User: The target is the Roadblock/LAMTOR2 domain-containing protein from an Anaerolineaceae bacterium.

Target sequence: MEEQNTKSGSHELVQILVEMNQEGGFPISILTDSQGLAIASASSEGFNADKQSAVVAFIQKTAVQVSKQLGFSASEEISLLDADGKHLICRSFKSGGYDLILSVMIPDRSSPYRRVTSAAINKIINVWKNYWK

Starting minibinder: SEDEQEANFLLILGLYMLREMKETGDPEDREEVEDMISRLRASGNPLFIEVAEEIEKIYEKILAEQ

Backbone model:
Amino acid sequence: MEEQNTKSGSHELVQILVEMNQEGGFPISILTDSQGLAIASASSEGFNADKQSAVVAFIQKTAVQVSKQLGFSASEEISLLDADGKHLICRSFKSGGYDLILSVMIPDRSSPYRRVTSAAINKIINVWKNYWK
Amino acid sequence: SEDEQEANFLLILGLYMLREMKETGDPEDREEVEDMISRLRASGNPLFIEVAEEIEKIYEKILAEQ
């Protein structure tokens, strides 16, 4: 395999999201910073990454308000489960000392997500590590 | 857009590099920040140039404080 030194960091992140989506059955996933600015996204036809990014930003702002009101520490995971069994997961993690958020849509609540998303999070963290070496 | 996502990635990388430069005081860390700013300004991409301007602003503030 030929090595190239001009690979985009965001494209490496997109590849991680694509593989995660295929393994977990997720039609859309987004990686954002703590403000909801999208760093990478991977979506199937019929799903809107910009809309999901805006929703994640709103969810994170609300989680901050909840934490203030109820004395919670920083949120690690937010889960929205609707009446039809659709499941939106936002998982917070640190990479290089910065807070990032991985968000996935799960169309069937019975589908497991934790192992698959944890594996992707570990790969994401390594993207910045390799950049720094 | 793809360029916006790459610009966001680069901003986070630059902020991390700035923190390392401030914490270590190592000339090599400072030179890496300067190189990143130079490359982004030379890119011809307005979004990457904006990232370079943001990083340079913080870079100069750090140097002024030391």

Expert: All structures and outcomes here are predicted by computation, not measured in a laboratory.

User: What does Phe9Tyr + Leu15Phe + Tyr16Asn do to the binder?

Expert: It ranks far worse than the start, with no reliable bound pose. In the binder's first helix, Phe9 originally sits against the target's Gly9, Leu13, Ile39, Val127, Trp128 and Tyr131, while binder Leu15 and Tyr16 meet target Tyr98. A hydroxyl may suit that greasy pocket poorly, but any of the three mutations could be responsible.

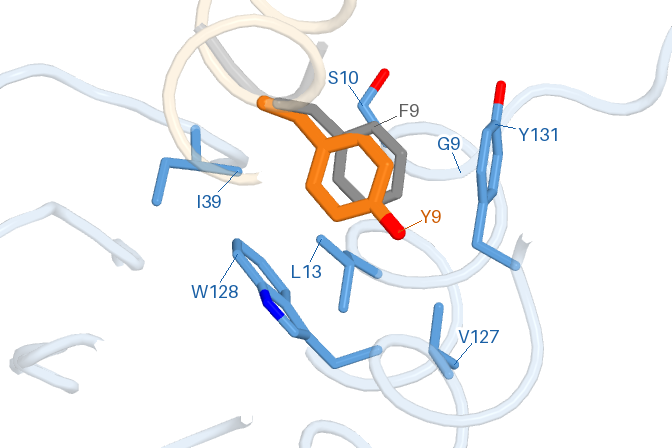
Phe9Tyr beside target Ile39, Trp128 and Tyr131, with the old side chain gray, the new one orange and target residues blue. The close-ups each come from a single predicted structure, whose polar contacts are dashed; the description keeps to bonds found in a majority of the models.

User: What about Glu6Asn + Leu13Val?

Expert: This ranks far worse and cannot be placed confidently. Binder Glu6 normally hydrogen-bonds to target Ser8 and Ser10 and the backbone of Gly9 and Ser10. Binder Leu13 lies against target Trp128, Tyr131 and Trp132. Both replacements are shorter and may miss those partners.

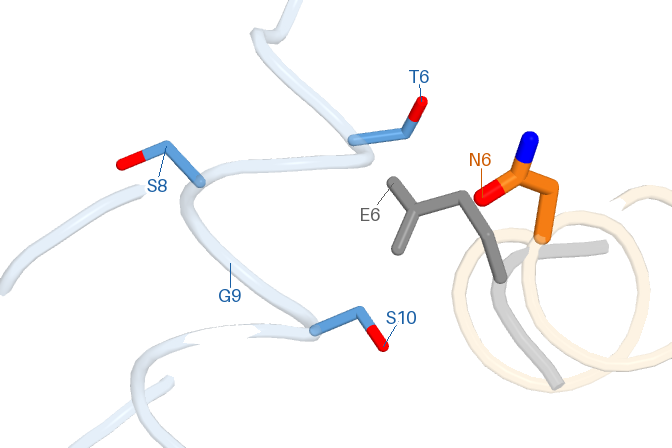
Glu6Asn near target Ser8, Gly9 and Ser10.

User: And Glu6Leu + Leu13Met?

Expert: Again the design ranks far worse, and its pose is uncertain. Methionine keeps binder position 13 hydrophobic, but leucine cannot make Glu6's side-chain hydrogen bonds, which is plausibly the greater loss.

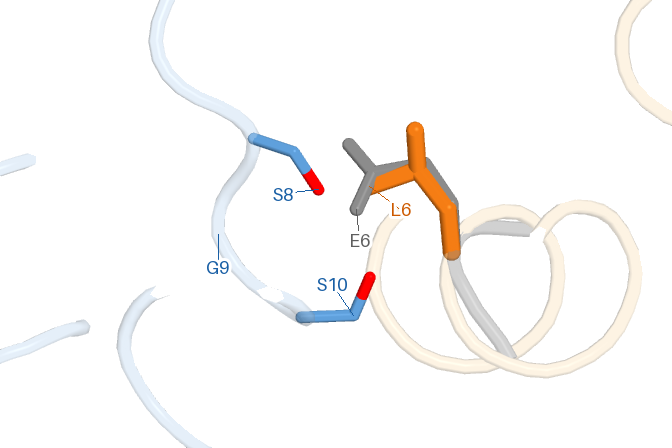
Glu6Leu, overlaid on the earlier pose, with target Ser8, Gly9 and Ser10.

User: How does Gln5Arg + Glu6Ser + Leu13Phe fare?

Expert: It ranks far worse, with no dependable pose. Binder Gln5 starts against target Ile39 and Ala40, hydrogen-bonding to Ser41. This step alters that site while removing Glu6's charge and enlarging binder Leu13, so the causes cannot be separated.

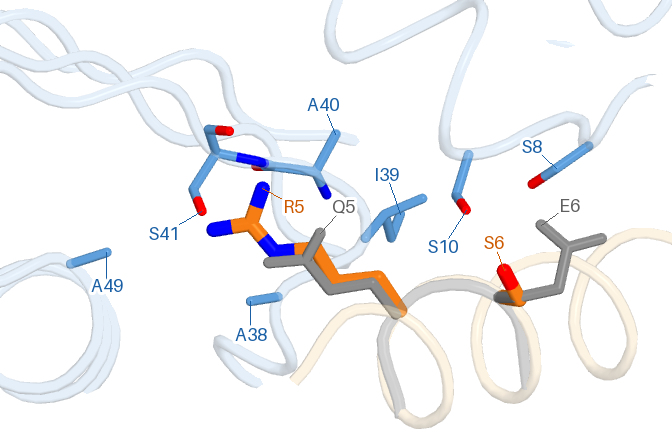
Gln5Arg + Glu6Ser, overlaid on the earlier pose, near target Ser10, Ile39 and Ser41.

User: What happens with Glu2Asp + Leu13Gly?

Expert: The pair ranks better and becomes the best design so far. Binder position 2 only grazes target Ser10 either way. Glycine gives up leucine's aromatic contacts, but binder Phe9 and Leu10 now reach target Trp132, and binder Asn8 meets target Leu37. Removing bulk may let the helix settle differently, although contacts with target Val127, Tyr98 and Gly96 are also lost.

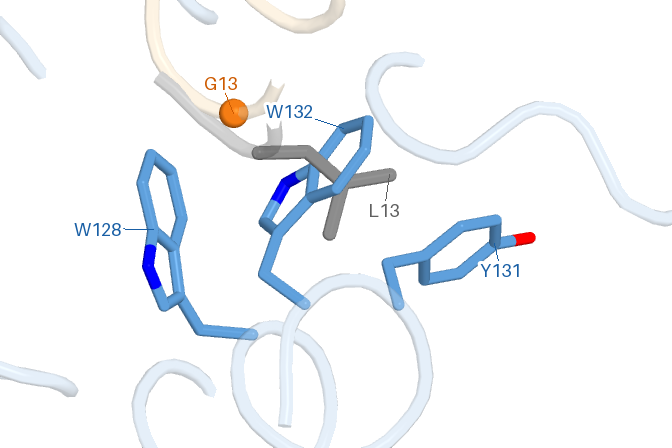
Leu13Gly facing target Trp128, Tyr131 and Trp132.

User: From that design, what does Asn8Arg + Glu32Lys do?

Expert: It ranks worse. Binder Asn8 touches target Leu37 and hydrogen-bonds to the backbone of Ala38, whereas arginine here only brushes Ala38. Binder Gln5 also loses target Ile39. Lys32, on the binder's second helix, scarcely reaches target Lys133 and probably offers little compensation.

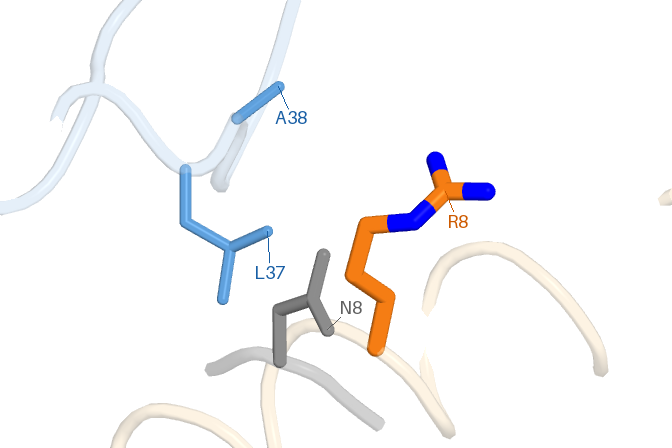
Asn8Arg beside target Leu37 and Ala38.

User: And Asn8Met + Phe9Val?

Expert: That ranks far worse, leaving no trustworthy pose. Methionine lacks asparagine's hydrogen-bonding amide, and valine is probably too small for the pocket that binder Phe9 fills.

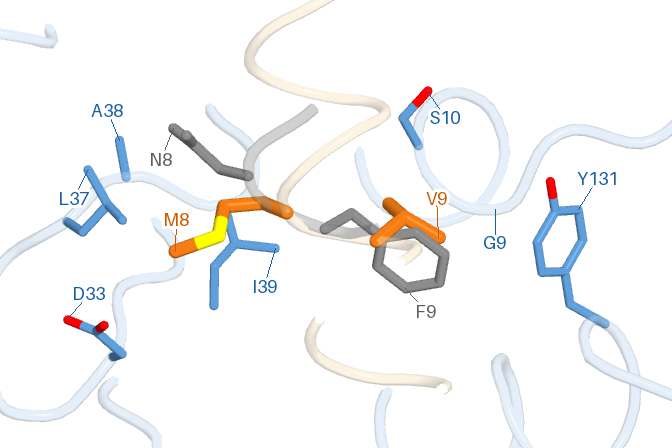
Asn8Met + Phe9Val near target Leu37, Ala38, Ile39 and Tyr131.

User: What comes of Gln5Phe + Glu6Ala?

Expert: The result ranks far worse, with its placement unresolved. Neither new side chain can hydrogen-bond, so the links to target Ser41, Ser8 and Ser10 probably suffer together.

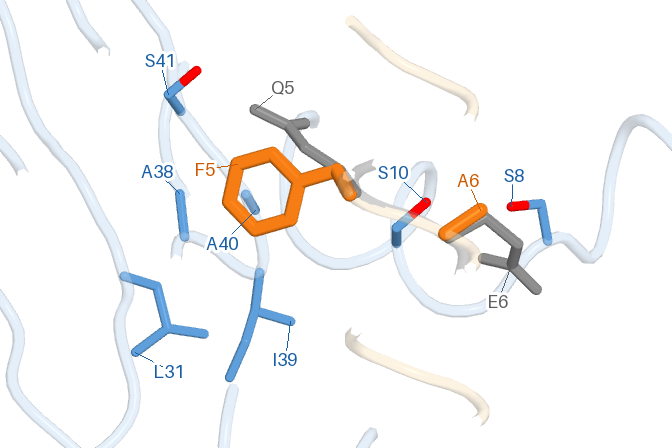
Gln5Phe + Glu6Ala, overlaid on the earlier pose, with target Ser8, Ser10, Ile39 and Ser41.

User: How about Glu6Asp + Leu15Val?

Expert: This also ranks far worse and has no reliable pose. Aspartate keeps the charge but is one carbon shorter. Since binder Leu15 only skims target Tyr98 in the best design so far, glutamate's reach may be what matters, though valine could also weaken the helix.

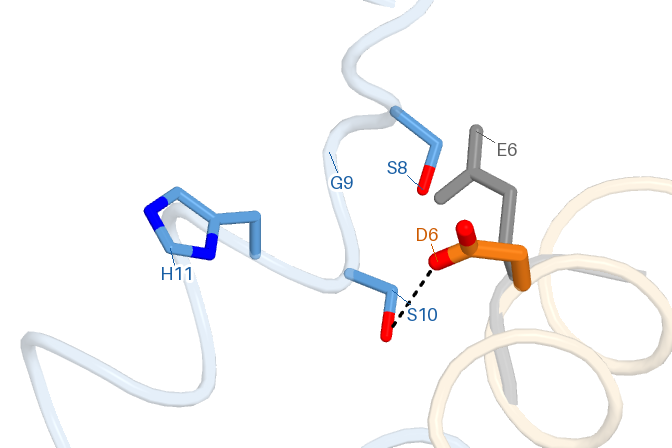
Glu6Asp beside target Ser8, Gly9 and Ser10.

User: What does Glu6His + Tyr16Leu + Arg19Val give?

Expert: A design that ranks far worse, without a convincing pose. Binder Arg19 hardly touches target Gly97, so likelier causes are losing Glu6's hydrogen bonds or binder Tyr16's fit against target Gly96, Tyr98 and Trp132.

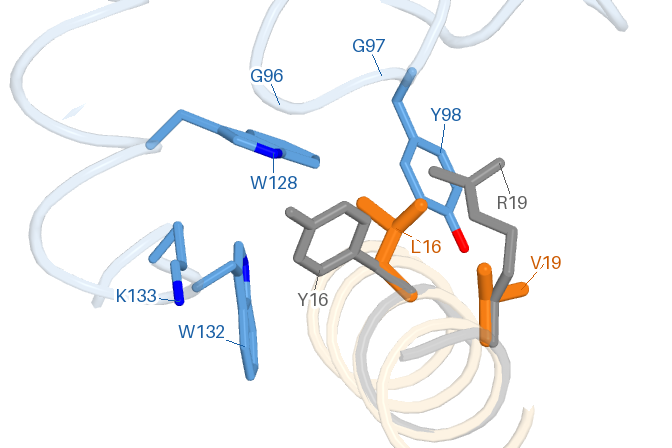
Tyr16Leu + Arg19Val, overlaid on the earlier pose, near target Gly96, Gly97, Tyr98 and Trp132.

User: And Phe9Ala + Leu10Tyr?

Expert: This step ranks far worse, and the binder's position is uncertain. Alanine removes the ring that fills the target's hydrophobic pocket. Tyrosine, replacing a leucine beside target Trp132, apparently cannot compensate and may itself crowd the interface.

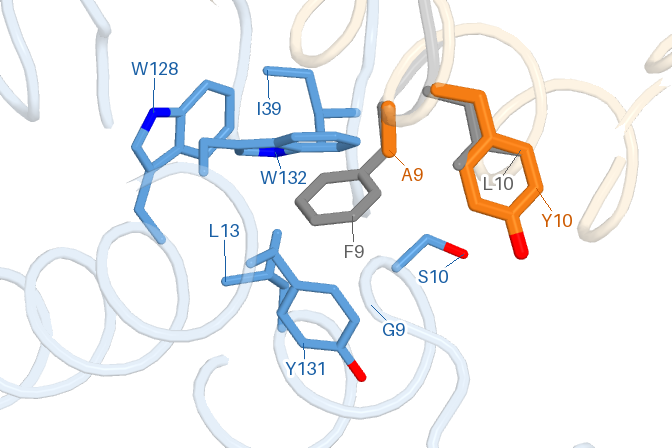
Phe9Ala + Leu10Tyr, overlaid on the earlier pose, among target Ile39, Trp128, Tyr131 and Trp132.

User: What about Gln5Tyr + Arg19Asn?

Expert: It ranks better, and both mutations carry forward. Binder Tyr5 keeps glutamine's contacts with target Ile39 and Ala40 and the hydrogen bond to Ser41, while adding packing against Ala38 and Ser41. Binder Asn19 makes no consistent contact, so the broader ring is the likelier contributor, though this step does not isolate it.

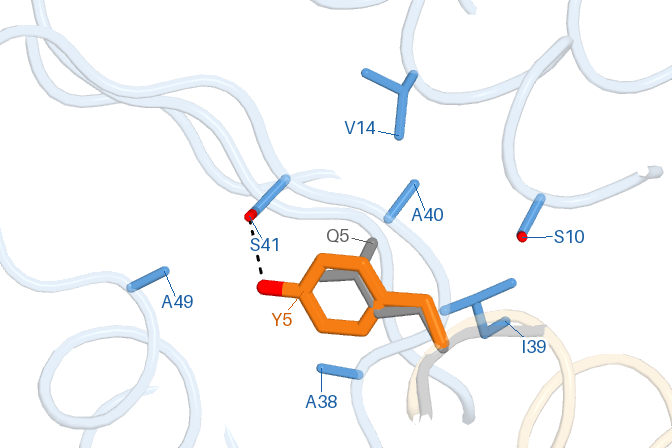
Gln5Tyr along target Ala38, Ile39, Ala40 and Ser41.

User: How does Gly13Arg + Tyr16Ile compare with that?

Expert: It ranks far worse, with no dependable pose. Binder Gly13 lies near target Tyr98 and Trp132, where a long, charged arginine may fit badly. Binder Tyr16's ring, which rests on target Tyr98, goes at the same time.

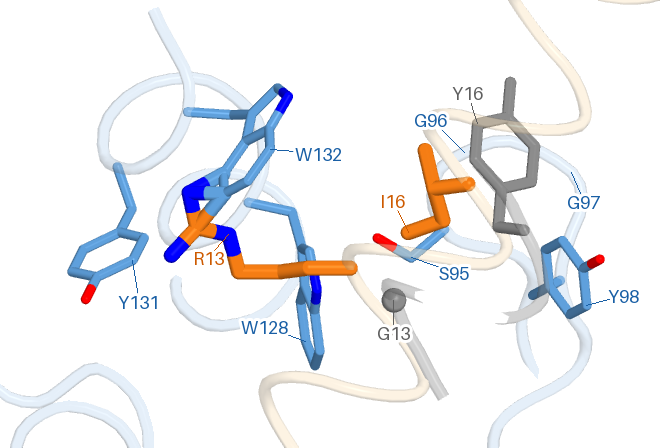
Gly13Arg + Tyr16Ile near target Tyr98, Trp128 and Trp132.

User: And Asp2Lys + Glu6Phe?

Expert: Together they rank far worse, and no pose is reliable. Binder Asp2 is peripheral, so suspicion falls mainly on putting a bulky, nonpolar ring where glutamate bonds to target Ser8, Gly9 and Ser10.

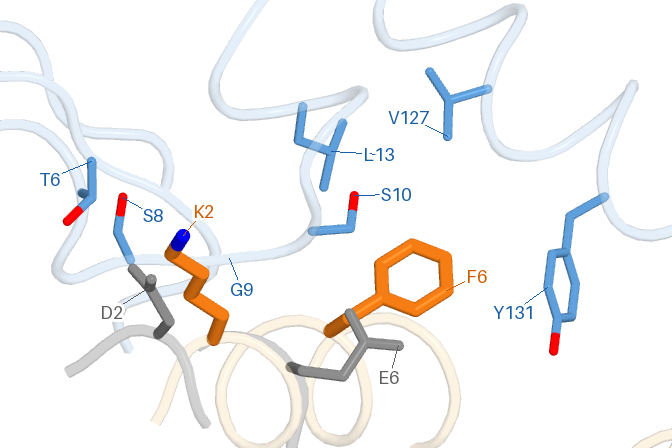
Asp2Lys + Glu6Phe near target Ser8, Gly9, Ser10 and Tyr131.

User: What happens with Tyr5Glu + Gly13Leu + Tyr16Met?

Expert: It ranks worse than the best design so far. Binder Glu5 still bonds to target Ser41, but its packing shrinks to Ile39. Binder Leu13 regains its aromatic partners, and Met16 spreads across target Ser95, Gly96, Tyr98, Trp128 and Trp132. Meanwhile, binder Glu6 loses part of its hold on target Ser10, and binder Asn8 leaves target Leu37. These losses may outweigh the added packing.

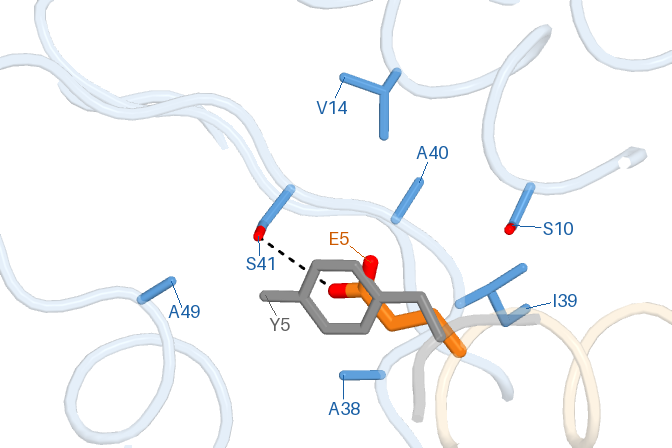
Tyr5Glu beside target Ala38, Ile39, Ala40 and Ser41.

User: And Asn8Arg + Tyr16Ile + Met36Val?

Expert: This combination ranks better and is kept. Binder Arg8 now preserves the contact with target Leu37 and the bond to Ala38's backbone. Binder Ile16 trades target Tyr98 for Ser95, Gly96 and Trp128, while binder Val36 touches target Trp132 as methionine does. Binder Glu6 gains a hydrogen bond to target Tyr131, and binder Phe9 adds target Ser10 and Val127, although binder Tyr5 loses target Ala40 and Ser41. Arg8 and Ile16 each appear in an earlier losing step, so their value may depend on the accompanying residues.

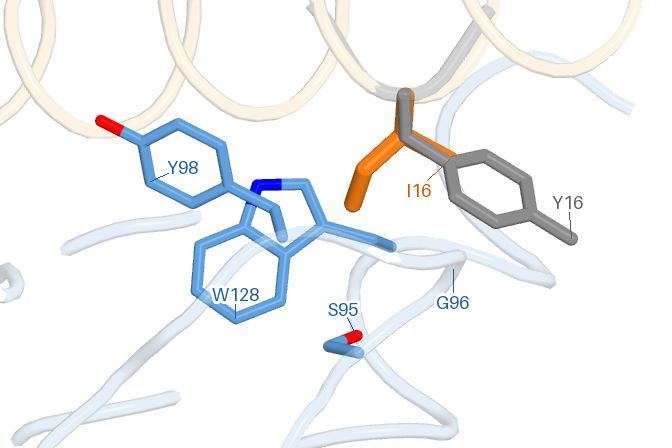
Tyr16Ile, with the old binder overlaid on the new pose, near target Ser95, Gly96, Tyr98 and Trp128.

User: Which design is best overall?

Expert: That one, which ranks far better than the start and has a confidently predicted interface. It carries Glu2Asp + Gln5Tyr + Asn8Arg + Leu13Gly + Tyr16Ile + Arg19Asn + Met36Val.

Final sequence: SDDEYEARFLLIGGLIMLNEMKETGDPEDREEVEDVISRLRASGNPLFIEVAEEIEKIYEKILAEQ

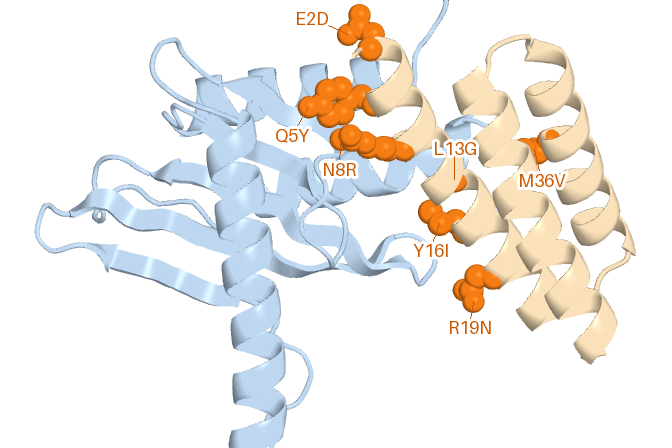
The final complex, with the target pale blue, the binder pale orange and side chains that differ from the start as orange spheres.

User: What does this target want from a binder?

Expert: The predictions favor a helix anchored by Glu6 and Phe9. Glutamate reaches target Ser8, Gly9 and Ser10 at the start of a helix, where backbone amides generally suit a negative charge. Phenylalanine fills the pocket by target Leu13, Val127, Trp128 and Tyr131.

Around these, they favor tyrosine at binder position 5 against target Ala38 and Ile39, and a hydrogen-bond donor at position 8 for target Ala38's backbone. Binder Ile12, Leu15 and Ile16 provide hydrophobic cover around target Tyr98 and Trp128, while binder Leu10, Met17, Val36, Arg39 and Leu40 surround target Trp132.

They disfavor bulk at binder position 13 and, most consistently, replacing Glu6 or Phe9, even with aspartate or tyrosine respectively. Every step combines mutations, so these preferences remain inferences.